# Mutations in a minibinder against a PepSY-like domain protein

The target is a putative beta-lactamase-inhibitor-like PepSY-like domain-containing protein.

Target sequence: MKKSVMAIMVAFTSIMMSCAQEKKVPQNVRNAFEKAHPNVKVSWDVEKDGYEAEFEINGKDASENYDFEGNKTASEIEISENELPQSVLTYLTKEYPKSKVSETAKITDIQQAVTYEVELKIDGKKQDLLFNSSGEFLKIVGVE

Starting minibinder sequence: SEAIERVKKRIPALNIIVKVLRRRLRKDDPGPETEIKIRRAIIRLYRQIAKLRAELAALEAAQ

No binding measurements enter this account; every structure and every outcome is a computed prediction.

## The first helix and the charged surface of the target

It is the R22L/R53L variant that is assessed first, and its predicted binding is weaker than that of the starting design, which remains the current lead. On the binder's first helix, Arg22 forms salt bridges with the target's Glu47 and Glu52, whereas leucine only rests against Glu47. On the second helix, replacing Arg53 removes a salt bridge to the target's Asp49. The binder's Arg23 and Lys27 also part from the target's Glu103. Lost charge pairing is the likely cause, although neither mutation can be blamed alone.

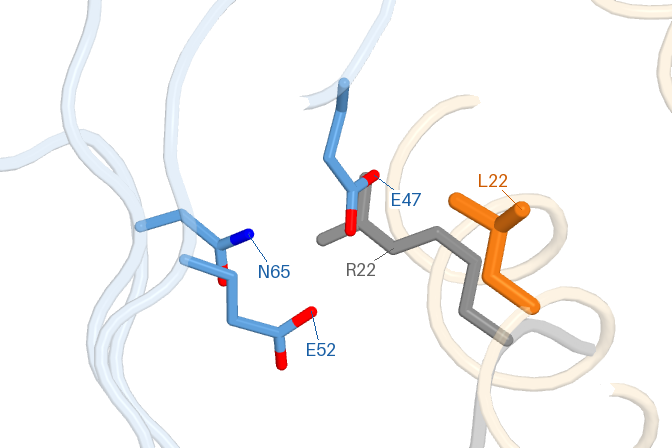
R22L is shown with the old side chain in gray, the new one in orange, and the target's Glu47, Glu52 and Asn65 in blue. Here and below, any dashes link polar atoms that lie close in one sampled model; the text goes by what most predictions agree on, which may be fewer bonds.

A single change is then made to the binder: K19Y. The outcome is a large decline in predicted binding. Lys19, on the first helix, pairs with the target's Glu52 and Glu76 and donates hydrogen bonds to its Ser63 and Asn65. Tyrosine still hydrogen-bonds to Ser63 and Glu76 and lies against the target's Asn65 and Ala74, but it forms no salt bridges. New hydrogen bonds from the binder's Arg22 and Arg44 do not make up the difference, which suggests that this acidic site needs a positive charge.

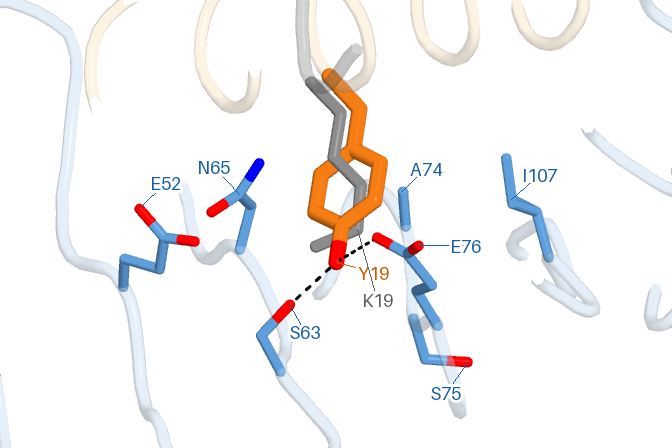
K19Y is shown among the target's Glu52, Ser63, Asn65, Ala74 and Glu76.

Here I17E/R24K is examined. Predicted binding is enhanced, and the variant becomes the current lead. Both positions lie on the first helix. Glu17 keeps the contact that isoleucine makes with the target's Lys139 and adds a salt bridge to it, while Lys24 reproduces the packing and charge pairing of arginine at the target's Asp128. The binder's Ile16 also gains contact with the target's Leu130. The new salt bridge is a plausible source of the gain, but this round does not separate the mutations.

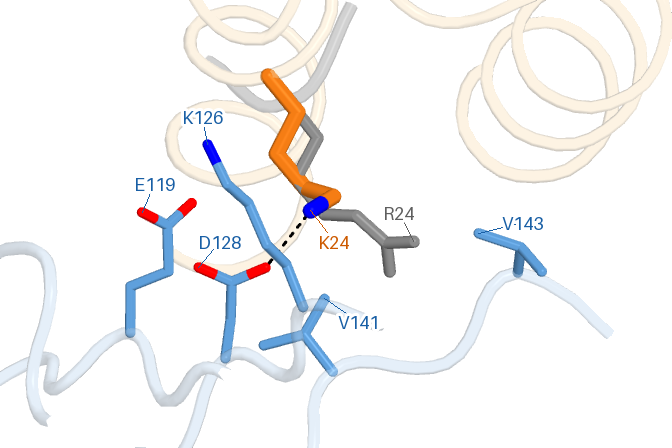
R24K is shown with the target's Asp128 and nearby Glu119, Lys126, Val141 and Val143.

## The loop contacts and the charged strands

The P12N variant is predicted to bind about as well as the current lead and is not carried forward. Like proline, asparagine at this first-helix position rests against the target's Asp109. Both it and the binder's Glu5 gain hydrogen bonds to the target's loop residue Gln111, while the binder's Lys8 loses its backbone hydrogen bond there. These exchanges may roughly cancel.

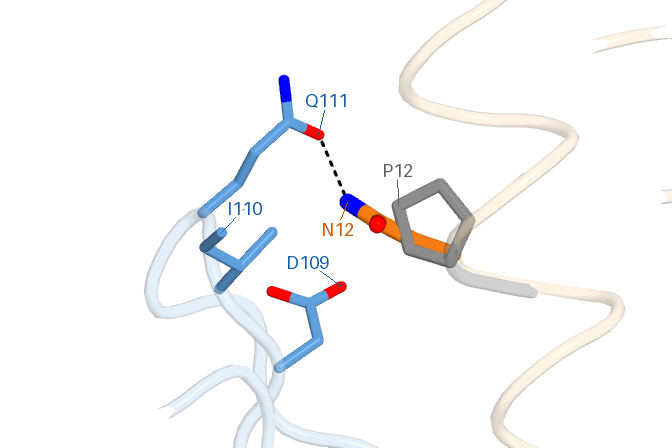
P12N is shown beside the target's Asp109, Ile110 and Gln111.

It is R22F/Y46N that is assessed next, and its modelled binding is weaker than that of the current lead. The binder's Arg22 pairs with the target's Asp45, Glu47 and Glu52, whereas phenylalanine only grazes Glu47. On the second helix, Tyr46 lies against the target's Lys48 and Asp49, but the smaller asparagine scarcely reaches Lys48. Lost charge pairing, lost packing or both could account for the result.

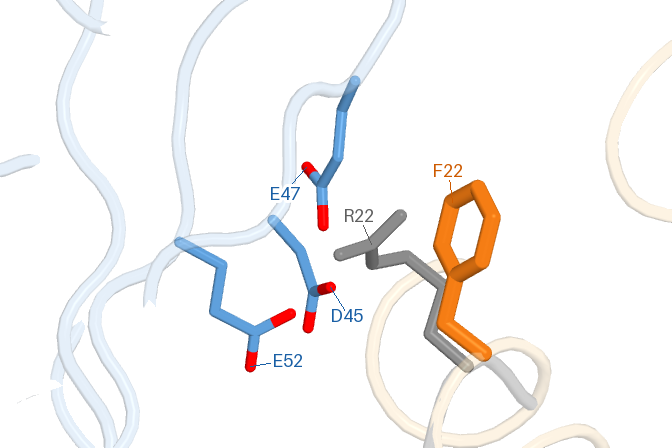
R22F is shown with the target's Asp45, Glu47 and Glu52.

A double change is made to the first helix: K8A/K24R. The outcome is essentially no change in predicted binding, so the current lead stands. The backbone hydrogen bond between the binder's position 8 and the target's Gln111 disappears, as does the contact of the binder's Pro12 with the target's Asp109. Arg24 engages the target's Asp128 just as lysine does. The simplest reading is that these loop contacts contribute little and that position 24 accepts either basic residue.

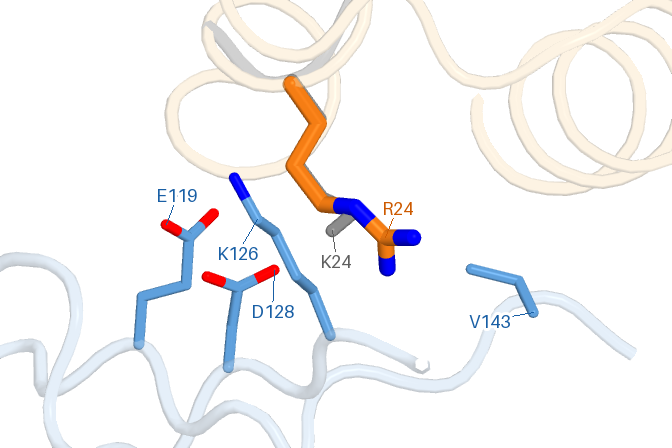
K24R is shown with the target's Glu119, Lys126, Asp128 and Val143.

Here R23F/I49L is examined, and predicted binding is diminished. Arg23, on the first helix, forms salt bridges with the target's Glu76 and Glu117. Phenylalanine instead lies against the target's Asp61, Glu76 and Glu103, covering acidic groups without offering a countercharge. On the second helix, Leu49 loses the marginal contact of isoleucine with the target's Asp49, and the hydrogen bond from the binder's Lys8 is also lost. Position 23 offers the more obvious explanation, but a cost at position 49 cannot be excluded.

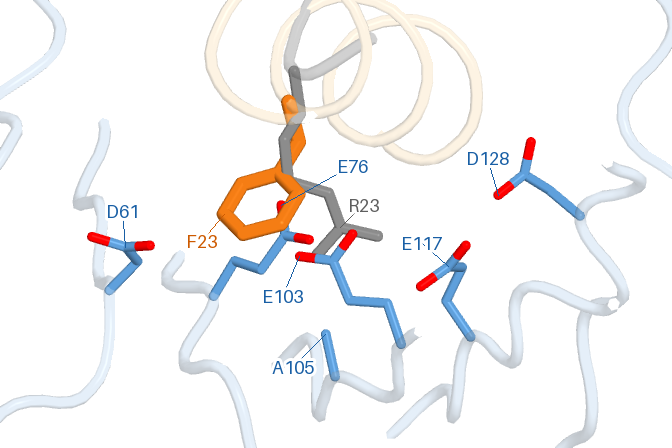
R23F is shown among the target's Asp61, Glu76, Glu103 and Glu117.

The E17K variant is predicted to bind worse than the current lead. The binder's Lys17 still touches the target's Lys139, but a salt bridge has given way to neighbouring positive charges. Added packing between the binder's Arg23 and the target's Glu103 does not compensate. As a single mutation, this supports a preference for negative over positive charge at position 17, although it cannot distinguish lost attraction from added repulsion.

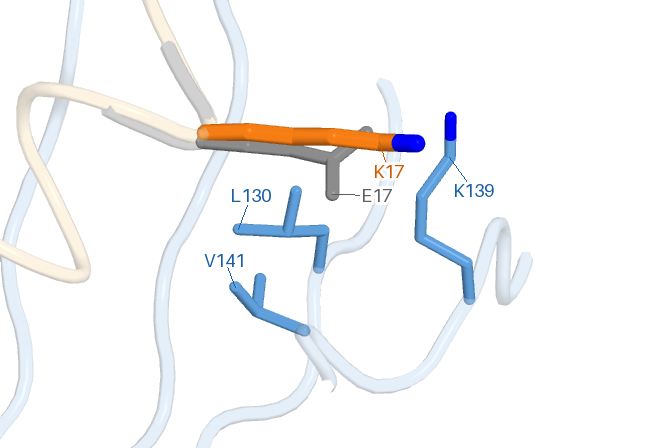
E17K is shown with the target's Leu130, Lys139 and Val141.

## The second helix and the acidic strand near it

It is the R22M/I38D variant that is assessed in this round, and its computed binding is on par with that of the current lead, which is retained. Methionine gives up the salt bridges of the binder's Arg22 and only brushes the target's Glu47. On the second helix, Asp38 loses a faint contact with the target's Val143, from which the binder's Lys37 and Ala41 also separate. Meanwhile, the binder's Arg26 gains salt bridges to the target's Asp45 and Glu47. A neighbouring arginine may therefore stand in for Arg22, a rearrangement not seen in the leucine or phenylalanine variants.

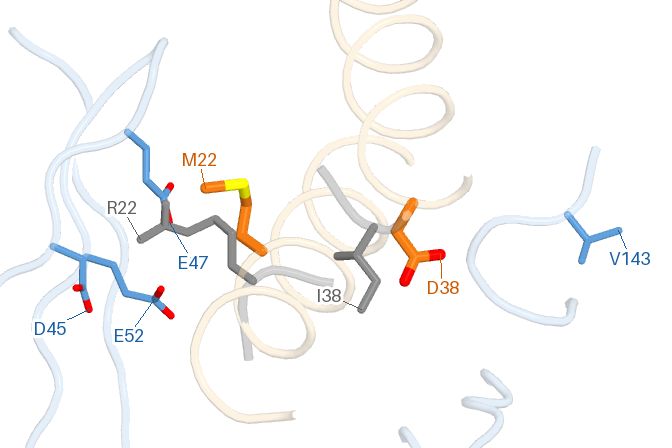
R22M/I38D is shown with the target's Asp45, Glu47, Glu52 and Val143.

A change is made to the second helix: I49Y. The outcome is a decline in predicted binding. Tyrosine, like isoleucine, makes only glancing contact with the target's Asp49. Elsewhere, the binder's Tyr46 loses contact with that aspartate and its Lys8 loses a hydrogen bond, while its Lys19 gains contact with the target's Ser75. The larger ring may disturb Tyr46, but the contacts do not clearly explain the decline.

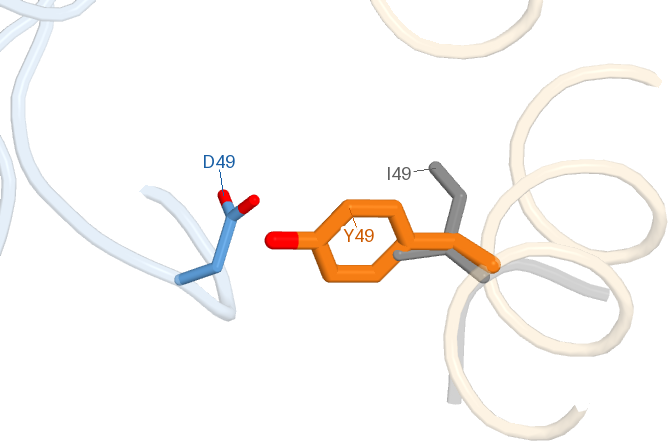
I49Y is shown beside the target's Asp49.

## The acidic cluster around the target's Glu76

Here R23K is examined. Predicted binding is enhanced, and the mutation joins I17E/R24K in the current lead. Lysine preserves the salt bridges of the binder's Arg23 with the target's Glu76 and Glu117, while also pairing with its Glu103 and packing against Glu76. Since the charge is unchanged, the gain probably reflects geometry: the compact ammonium group may fit among these carboxylates better than the broad guanidinium group of arginine.

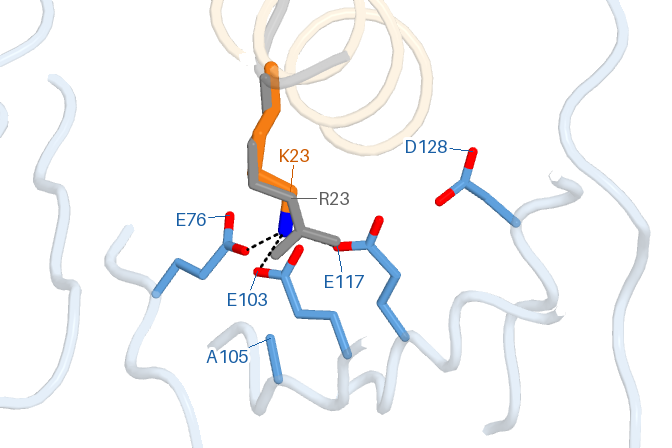
R23K is shown among the target's Glu76, Glu103, Ala105 and Glu117.

The K23N/K27N variant is predicted to bind worse than the current lead. The binder's Asn23 makes only a hydrogen bond to the target's Glu76. One helical turn along, Lys27 pairs with the target's Asp61 and Glu103, whereas Asn27 finds no lasting partner. A new salt bridge from the binder's Arg26 to the target's Asp45 does not restore the balance. Polarity alone appears insufficient for this cluster, though the cost of each mutation is unresolved.

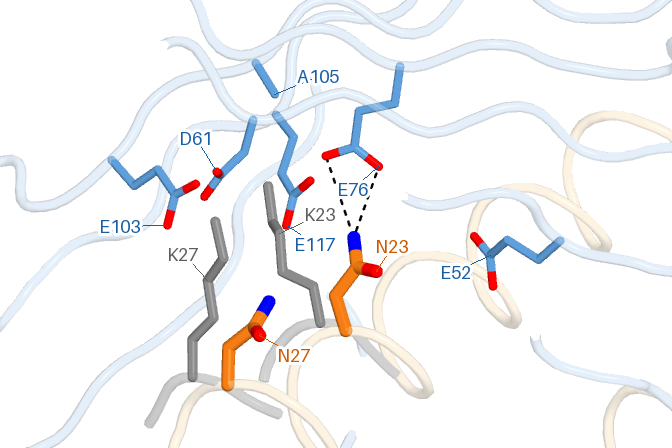
K23N/K27N is shown with the target's Asp61, Glu76, Glu103 and Glu117.

## The nonpolar contacts and the end of the first helix

It is I16V that is assessed here, and its predicted binding is comparable to that of the current lead, so isoleucine stays. The binder's Ile16 sits against the target's Ile107, Thr115 and Leu130. Valine, shorter by one carbon, no longer reaches Leu130. The binder's Pro12 gains contact with the target's Ile110, while its Tyr46 loses a hydrogen bond to the target's Glu47. This patch seems to accept either branched side chain.

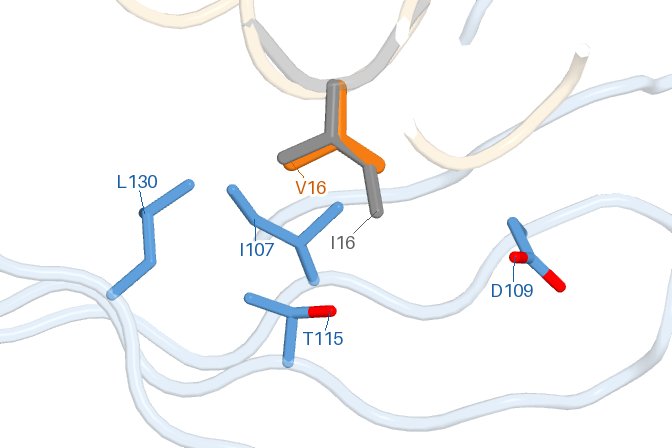
I16V is shown with the target's Ile107, Asp109, Thr115 and Leu130.

A change is made late in the first helix: R26N. The outcome is no clear change in computed binding, and the mutation is not kept. Arg26 forms salt bridges with the target's Glu52 and Glu54, whereas asparagine only skims its Asp45 and Glu54. The binder's Lys27 also loses its pairing with the target's Glu103. The contacts do not explain this tolerance, a reminder that modelled salt bridges need not contribute equally.

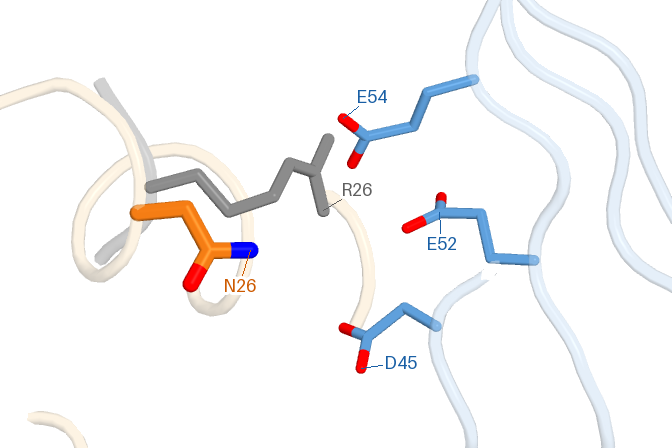
R26N is shown with the target's Asp45, Glu52 and Glu54.

Here D28E is examined. Predicted binding is essentially unaffected, and the current lead is unchanged. The binder's Asp28 already lies near a like charge, the target's Glu119, and the longer glutamate also approaches the target's Asp128. The binder's Lys24 loses its packing against Asp128 but keeps the salt bridge. Exchanging one acid for another leaves the charge mismatch in place, which may be why little changes.

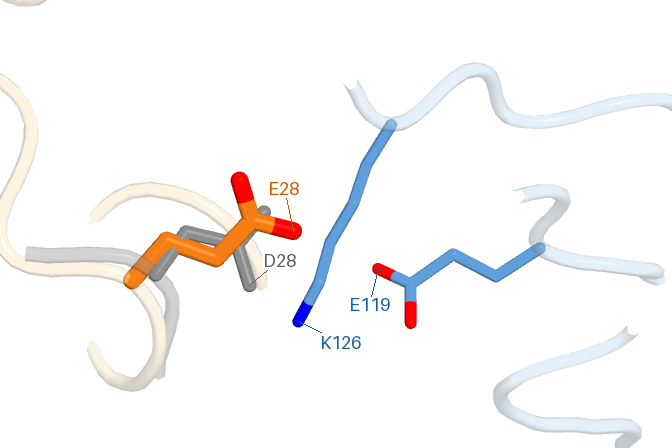
D28E is shown with the target's Glu119 and Lys126.

The L21I/K37R variant is predicted to bind worse than the current lead. Position 21 on the first helix still touches the target's Val141, and position 37 on the second still touches its Val143. The losses lie elsewhere: the binder's Ile16, Arg22 and Tyr46 lose interactions with the target's Leu130, Glu52 and Glu47, respectively. Altered side-chain shapes may shift how the helices sit, but neither mutation is tested alone.

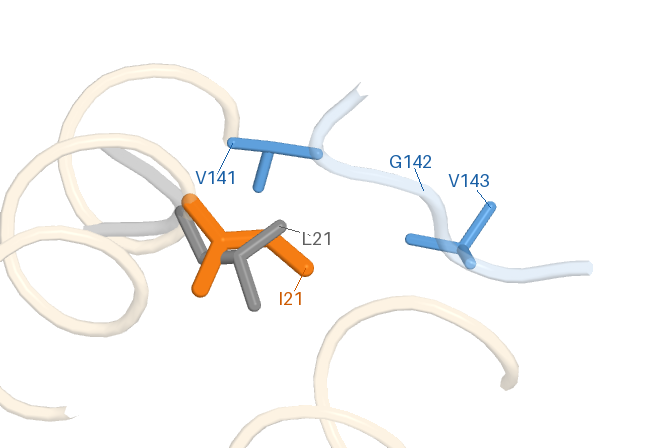
L21I is shown beside the target's Val141, Gly142 and Val143.

## The interface as a whole

The best design overall carries I17E/R23K/R24K. It is predicted to bind better than the starting design, and its interface is modelled with confidence.

Final sequence: SEAIERVKKRIPALNIEVKVLRKKLRKDDPGPETEIKIRRAIIRLYRQIAKLRAELAALEAAQ

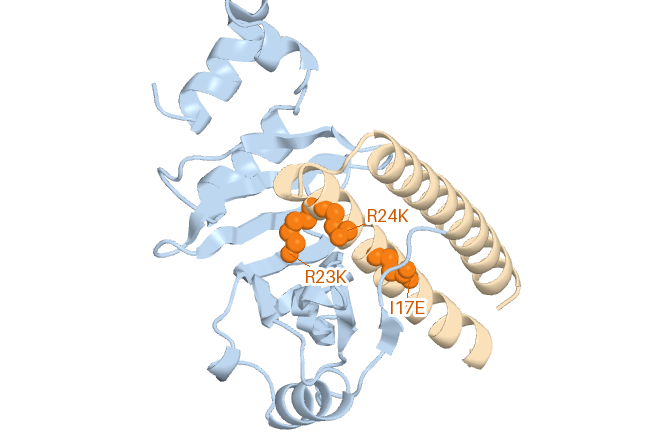
The final complex is shown with the target in pale blue, the binder in pale orange, and the side chains changed by I17E/R23K/R24K as orange spheres.

The predictions favor a binder whose first helix presents positive charges to the target's acidic strands. The clearest cases are lysine at position 19, facing the target's Glu52 and Glu76, and lysine rather than arginine at position 23, facing its Glu76, Glu103 and Glu117. The binder's Arg22 and Lys27 extend this network, although the evidence for them comes from paired mutations, and either basic residue appears to serve at position 24. At position 17, opposite the target's Lys139, the preference reverses to glutamate.

Around these charges, the favored design keeps nonpolar side chains at positions 16, 20 and 21, and sets Tyr46 and Arg53 against the loop bearing the target's Asp49. Binder positions 8, 12, 26, 28 and 38 tolerate the replacements tried. The predictions argue against tyrosine at 19 above all, and also against lysine at 17, tyrosine at 49, the L21I/K37R combination, and neutral side chains in place of the lysine pair at 23 and 27.